# A nanobody against a Lactobacillus MerR-type protein

An arginine projecting from a helix marked the binding site on this target, a Lactobacillus protein containing a MerR-type helix-turn-helix domain. Around it lay other basic side chains, aromatic residues and a stretch of loop. The binder was a nanobody of 125 residues. All structures and outcomes described here were computed, not measured by experiment.

Target sequence: MTKYHIKDVSETMGISVYTLRYYEKIGVLSFVKRDENGVREFEPRDLVTLNTIECLKKTDMPLKDIKNYLNLIDDGISSADERLQMFVDQK

Starting nanobody: QVQLVESGGGVVQPGRSLRLSCAASGSVSRIDKMGWYRQAPGKQRELVASIFISTGNTNYADSVKGRFTISRDNSKNTMYLQMNSLKPEDTAVYYCYAELEGGPDVVDDRPNRYWGQGTQVTVSS

Co-folded model of the target and the binder:
Amino acid sequence: MTKYHIKDVSETMGISVYTLRYYEKIGVLSFVKRDENGVREFEPRDLVTLNTIECLKKTDMPLKDIKNYLNLIDDGISSADERLQMFVDQK
Amino acid sequence: QVQLVESGGGVVQPGRSLRLSCAASGSVSRIDKMGWYRQAPGKQRELVASIFISTGNTNYADSVKGRFTISRDNSKNTMYLQMNSLKPEDTAVYYCYAELEGGPDVVDDRPNRYWGQGTQVTVSS
């Protein structure tokens, strides 16, 4: 599996290392894997999640709602109606 | 300079519960994350659960979701692992750990890690 370190993610996506660590701590970016030394190993799915976070931030969605949206994605397709409702309420 | 002391391990029958405790002392104000790893005989050490100190955000291994709960006493540097519905495959040495965030050098994202001595949990009939 392709793995990225936090510096590579930061440079590629234009998101500071501080912000990436913060996203993990508040749970909007969850389950970032770590190697045996505790170093973060980002996967392609984490980069997709980061792009989603950044796009939703541009709509002024609060981080709490972004976190809820991302949790619904993890629950799979059964949550599609709930995700649509979040976008409606954002407007 | 963080010291971790585990307690609460033991031998229990399948389906029973145990509560592990981990008391932290020393330079505890710098701790960013705490949690539990476990290691069964002949296996690699694996993450069980973790909690970020500043946010309370928790993570669990799939094998323990819904059965184990990590929590903290906010008045003190003590972390708990409530282990319900224990199974023989939960048999392992459980290690408490604490992490201080890595330095500002983005090339070295390695945290300072501190480990407890380990406490044995044995689930057997």

Residues are numbered sequentially along each chain, not by an antibody scheme. At the start, the nanobody's CDR1 and CDR2 loops met the target around Lys25, while CDR3 reached target Lys7, Arg21 and the segment from Arg34 to Arg40. Each design was built on, and compared with, the best one so far, called the reference.

## Design 1: p.Phe52Gln

Relative to the reference, p.Phe52Gln made the predicted interaction much weaker. In CDR2, Phe52 had rested against target Glu24 and Lys25, whereas the glutamine variant could not be placed reliably on the target. A flexible amide was probably a poor substitute for a broad ring lying along those long side chains.

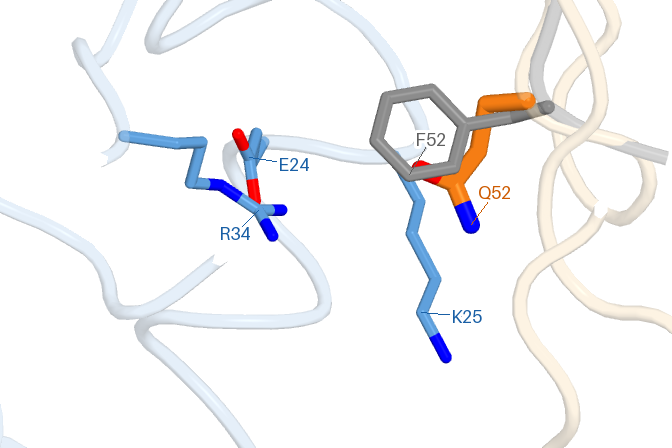
The p.Phe52Gln variant is laid onto the earlier pose near target Glu24, Lys25 and Arg34, with the old side chain gray, the new one orange and target residues blue. Here and below, any dashes link polar atoms that lie close in one sampled model; the text goes by what most predictions agree on, which may be fewer bonds.

## Design 2: p.Thr55Phe

According to the prediction, the p.Thr55Phe variant bound less well than the reference. Thr55 in CDR2 had touched target Lys25 and Ile26 and hydrogen-bonded to the Lys25 backbone. Phenylalanine kept the packing and reached target Tyr22, but the added surface apparently did not repay the lost hydrogen bond.

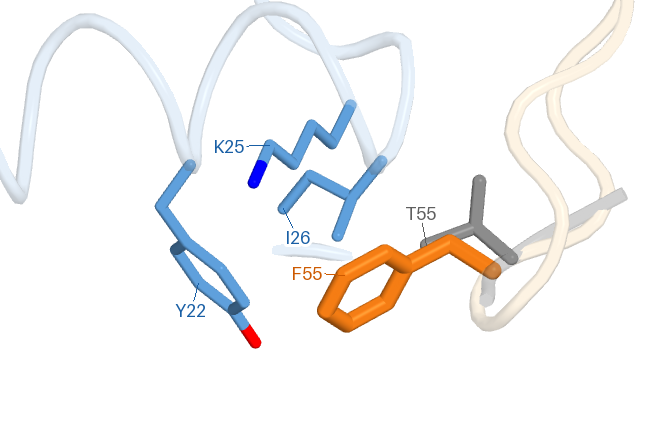
The p.Thr55Phe mutation is shown with target Tyr22, Lys25 and Ile26.

## Design 3: p.Gly102Ile

Carrying p.Gly102Ile, the nanobody was predicted to be a stronger binder. Gly102 in CDR3 had only grazed target Arg21, whereas isoleucine packed against it. The loop's other contacts shifted too: Pro104 met target Tyr18, Val107 met target Lys7, and the Val106 backbone hydrogen-bonded to Arg21. Binder Glu101 lost its contact with Arg21 and its salt bridge to target Lys25.

An arginine offers a hydrocarbon stem as well as a charge, and covering it, together with the new loop contacts, seemed to outweigh those losses. This design became the reference.

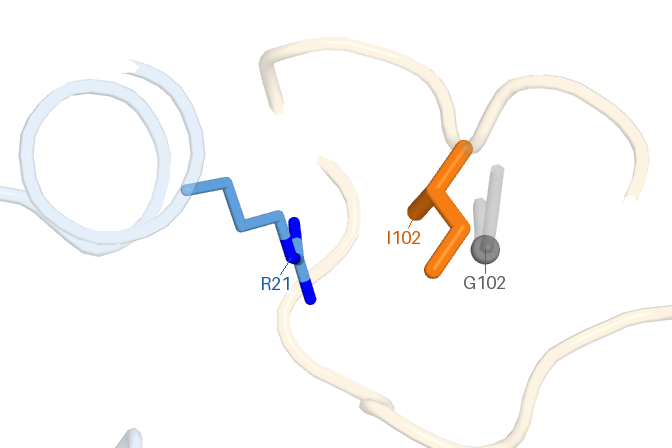
The p.Gly102Ile mutation is shown beside target Arg21, with the old binder laid onto the new pose.

## Design 4: p.Pro111Ser

The comparison predicted far poorer binding for p.Pro111Ser. Pro111 in CDR3 had lain against target Gly38, and with serine no dependable complex emerged. Glycine leaves its backbone exposed for a ring to rest on, and proline may also have held CDR3 in shape.

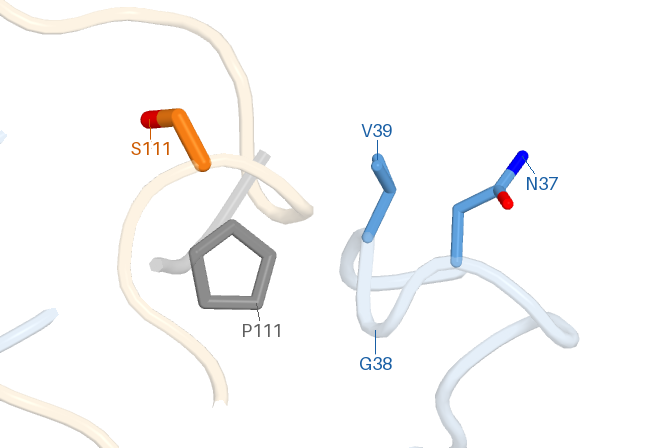
The p.Pro111Ser variant is laid onto the earlier pose near target Asn37, Gly38 and Val39.

## Design 5: p.Thr55Met

The p.Thr55Met mutation weakened the modelled interaction. Methionine kept threonine's contact with target Ile26 but lost both the packing and the backbone hydrogen bond at Lys25. Although binder Phe52 and Asn57 gained contact with target Phe31, a larger nonpolar residue again seemed unable to replace the small hydroxyl-bearing one.

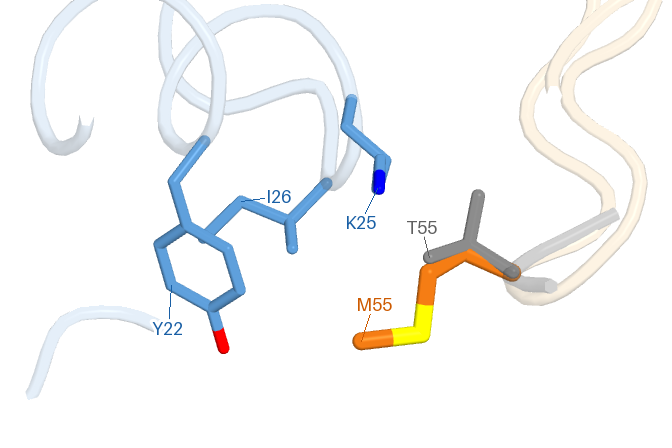
The p.Thr55Met mutation is shown with target Tyr22, Lys25 and Ile26.

## Design 6: p.Val107Glu

The p.Val107Glu variant was predicted to bind better than the reference. Valine at this CDR3 position had simply touched target Lys7, whereas glutamate formed a salt bridge with it. Supplying a countercharge to the lysine probably explained the gain, and the mutation was carried forward.

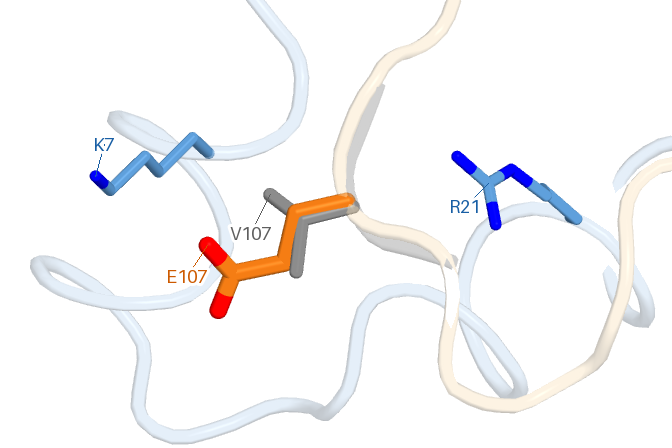
The p.Val107Glu mutation is shown with target Lys7 and Arg21.

## Design 7: p.Phe52Tyr

With p.Phe52Tyr, the nanobody was expected to be a stronger binder. The ring still lay against target Glu24 and Lys25, and the residue now hydrogen-bonded to target Glu24, Arg34 and Arg40. Both it and binder Asn57 also gained contact with target Phe31. A hydroxyl can both donate and accept hydrogen bonds, which likely suited this patch of mixed charge. This design became the reference.

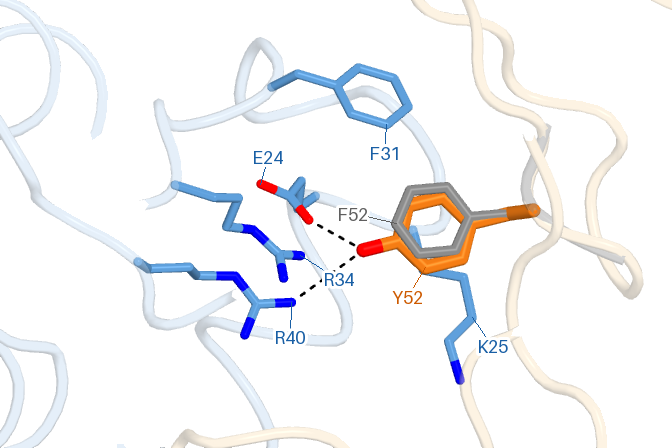
The p.Phe52Tyr mutation is shown with target Glu24, Lys25, Phe31, Arg34 and Arg40.

## Design 8: p.Pro111Thr

Set against the reference, p.Pro111Thr fared far worse in the prediction. Where proline had covered target Gly38, threonine left the binder without a credible placement. Its extra methyl group did not rescue what serine had lost, suggesting that the proline ring itself mattered.

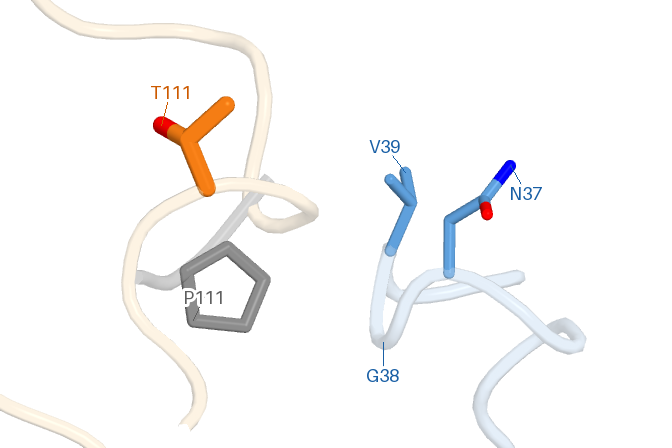
The p.Pro111Thr variant is laid onto the earlier pose near target Asn37, Gly38 and Val39.

## Design 9: p.Ile102Glu

Relative to the reference, p.Ile102Glu greatly weakened the computed interaction. Glutamate still packed against target Arg21 and added salt bridges to it and to target Arg40. However, binder Tyr52 lost its hydrogen bond to Arg40 and its contact with target Phe31, while binder Asn57 exchanged Phe31 for target Ile26.

Binder Asp109 already paired with both arginines, so another carboxylate may have crowded the network and competed with Tyr52.

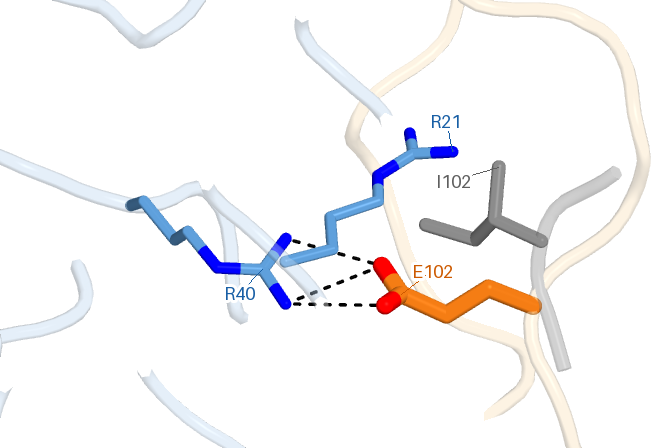
The p.Ile102Glu mutation is shown with target Arg21 and Arg40.

## Design 10: p.Ser50Ala

According to the prediction, the p.Ser50Ala variant bound about as well as the reference. Either residue at this CDR2 position only brushed target Phe31, so the serine hydroxyl probably contributed little. Binder Asn57 lost its Phe31 contact at no evident cost. Serine was retained.

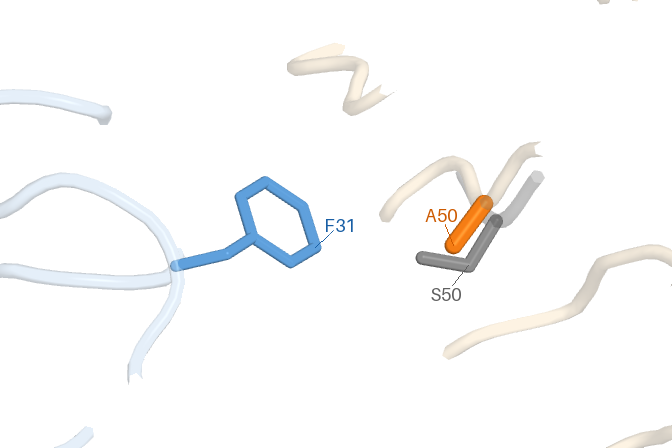
The p.Ser50Ala mutation is shown beside target Phe31.

## Design 11: p.Thr55Asp

Carrying p.Thr55Asp, the nanobody was predicted to be a much weaker binder. No trustworthy complex was obtained, so the fate of threonine's contacts with target Lys25 and Ile26 could not be traced. Despite the nearby lysine, this position faced backbone and hydrocarbon, where a carboxylate would be costly to bury.

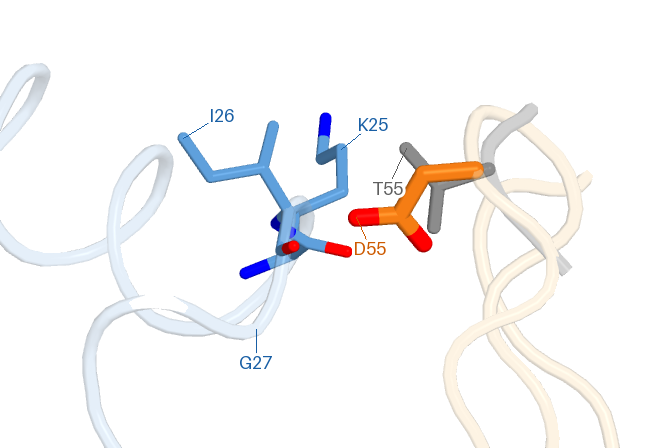
The p.Thr55Asp variant is laid onto the earlier pose near target Lys25, Ile26 and Gly27.

## Design 12: p.Asp32Gln

For p.Asp32Gln, the computed outcome was far worse than the reference. Asp32 in CDR1 had formed a salt bridge with target Lys25, and the neutral, longer glutamine yielded no reliable binding arrangement. The charge pair may have anchored this side of the interface.

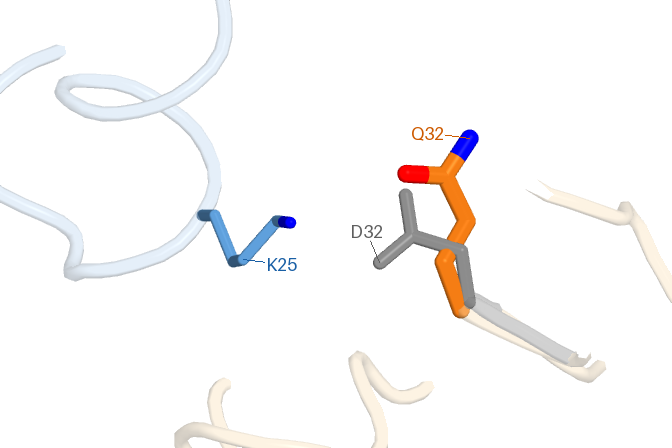
The p.Asp32Gln variant is laid onto the earlier pose near target Lys25.

## Design 13: p.Arg110Gly

The p.Arg110Gly mutation made the predicted interaction much weaker. Arg110 in CDR3 had lain along target Asn37 and Val39, which glycine scarcely reached. Its neighbours found new contacts: Asp108 with target Lys7, Asp109 with Val39 and Pro111 with Asn37. Farther away, binder Tyr52 lost its hold on target Phe31 and Arg40, and binder Asn57 lost a hydrogen bond to the target Glu24 backbone. Removing the side chain and loosening the loop probably unsettled the whole interface.

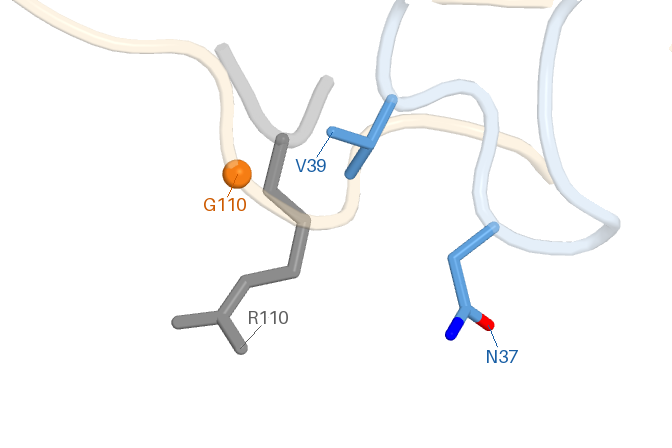
The p.Arg110Gly mutation is shown with target Asn37 and Val39.

## Design 14: p.Tyr52Ser

In the prediction, the p.Tyr52Ser variant bound far worse than the reference, and its position on the target was uncertain. Serine kept a hydroxyl but was presumably too short to bridge target Glu24, Arg34 and Arg40 or to cover Lys25 and Phe31. As with glutamine, polarity without a ring seemed insufficient.

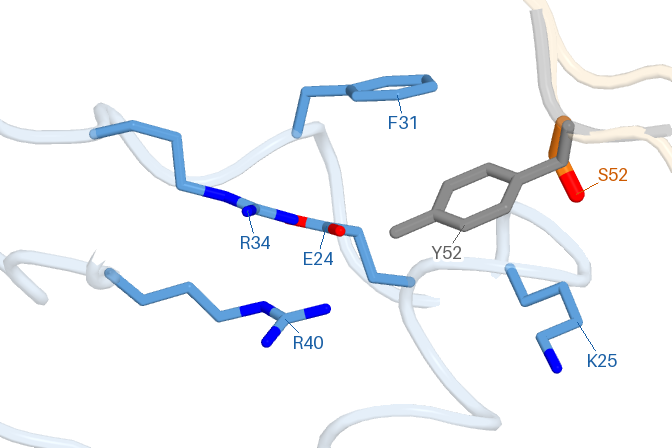
The p.Tyr52Ser variant is laid onto the earlier pose near target Glu24, Lys25, Phe31, Arg34 and Arg40.

## Design 15: p.Asn57Val

With p.Asn57Val, the nanobody was expected to bind much as the reference did. Asn57 in CDR2 had hydrogen-bonded to the target Glu24 backbone and touched target Phe31. Valine gave up the bond but kept Phe31 and added packing on target Lys25, Ile26 and Gly27. The exchange appeared roughly even, and asparagine stayed.

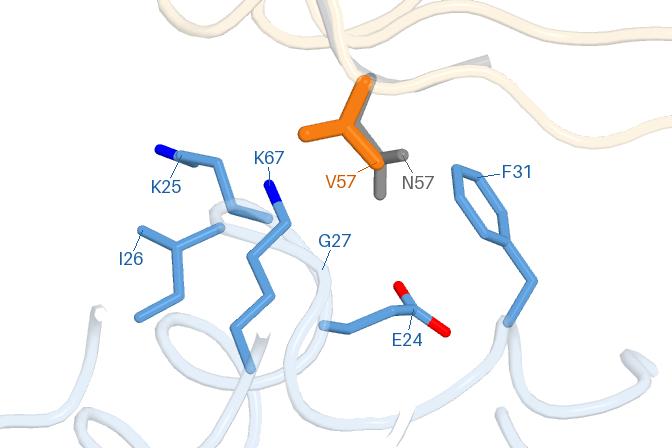
The p.Asn57Val mutation is shown with target Glu24, Lys25, Ile26, Gly27, Phe31 and Lys67.

## Design 16: p.Arg110His

Predicted binding for p.Arg110His fell below that of the reference. Histidine kept arginine's contact with target Val39 but lost Asn37, and binder Asn57 slipped off target Phe31. Together with the larger loss for glycine, this suggested that side-chain reach mattered here.

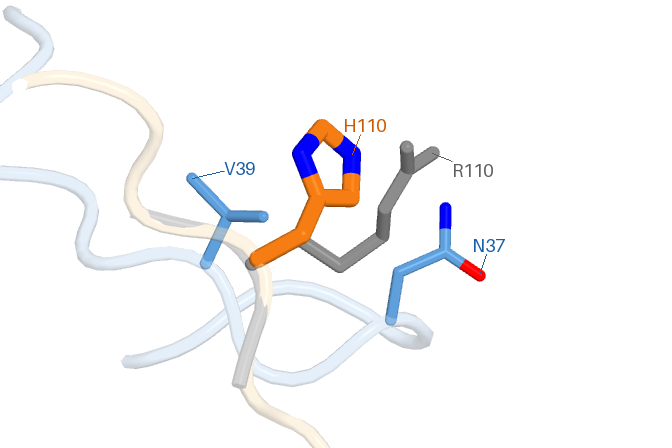
The p.Arg110His mutation is shown with target Asn37 and Val39.

## Design 17: p.Val106Leu

Relative to the reference, p.Val106Leu weakened the modelled interaction. Leucine packed against target Val17, Tyr18 and Arg21, but the backbone hydrogen bonds from binder positions 106 and 108 to Arg21 disappeared. Binder Pro104 also left Tyr18, and Glu107 left Val17. The larger side chain probably made its contacts by displacing the rest of CDR3.

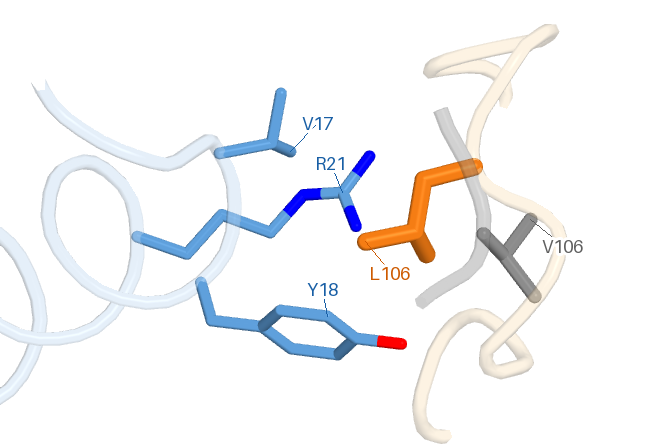
The p.Val106Leu mutation is shown with target Val17, Tyr18 and Arg21.

## Design 18: p.Asp109Ser

The p.Asp109Ser variant was predicted to bind far worse than the reference. Asp109 in CDR3 had formed salt bridges with target Arg21 and Arg40, hydrogen-bonded to the Arg40 backbone and packed against target Ile6 and Arg40. With serine, no convincing complex was found, probably because a short neutral residue could not tie the arginines together.

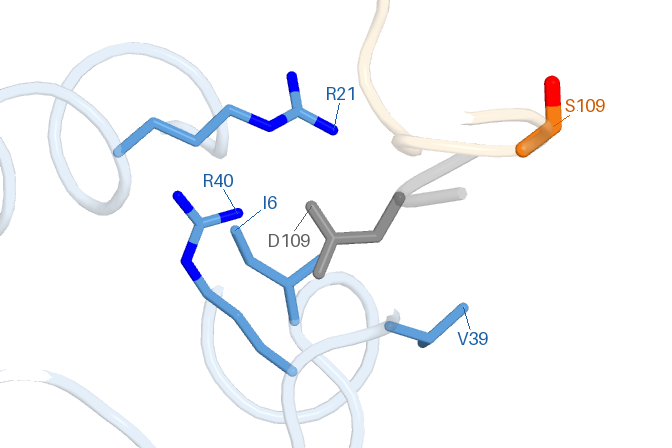
The p.Asp109Ser variant is laid onto the earlier pose near target Ile6, Arg21, Val39 and Arg40.

## The resulting nanobody

The best overall was design 7, carrying p.Phe52Tyr+p.Gly102Ile+p.Val107Glu. It was predicted to bind far better than the starting nanobody, with a confidently modelled interface.

Final sequence: QVQLVESGGGVVQPGRSLRLSCAASGSVSRIDKMGWYRQAPGKQRELVASIYISTGNTNYADSVKGRFTISRDNSKNTMYLQMNSLKPEDTAVYYCYAELEIGPDVEDDRPNRYWGQGTQVTVSS

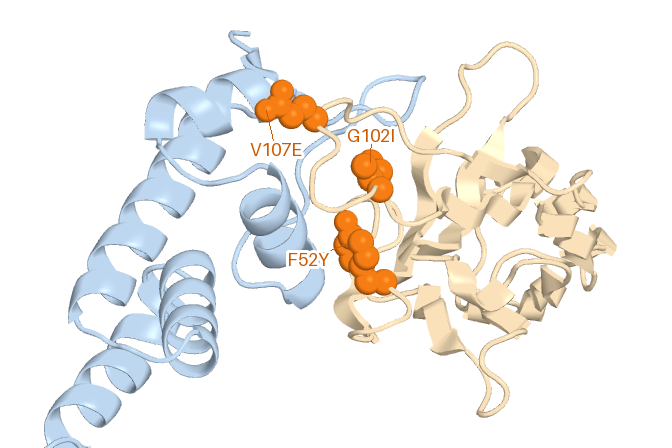
The whole final complex is shown with the target pale blue, the binder pale orange and the side chains that differ from the start as orange spheres.

## What this target wanted from a binder

The predictions favored acidic residues at particular places on this basic surface: binder Asp32 for target Lys25, Glu107 for target Lys7, and Asp109 for target Arg21 and Arg40. At binder position 102, they preferred nonpolar isoleucine against Arg21.

In CDR2, they favored an aromatic ring at position 52, best with tyrosine's hydroxyl, and threonine at 55 against the target backbone. In CDR3, they favored compact Val106, long Arg110 along target Asn37 and Val39, and Pro111 over target Gly38. Binder positions 50 and 57 tolerated the small nonpolar residues tried.

The changes to avoid were acids at binder positions 55 and 102, extra bulk at 55 and 106, shortening of Arg110, and loss of the rings at 52 and 111 or the charges at 32 and 109. New contacts did not improve predicted binding when they came at the expense of the hydrogen bonds already holding the loops to the target.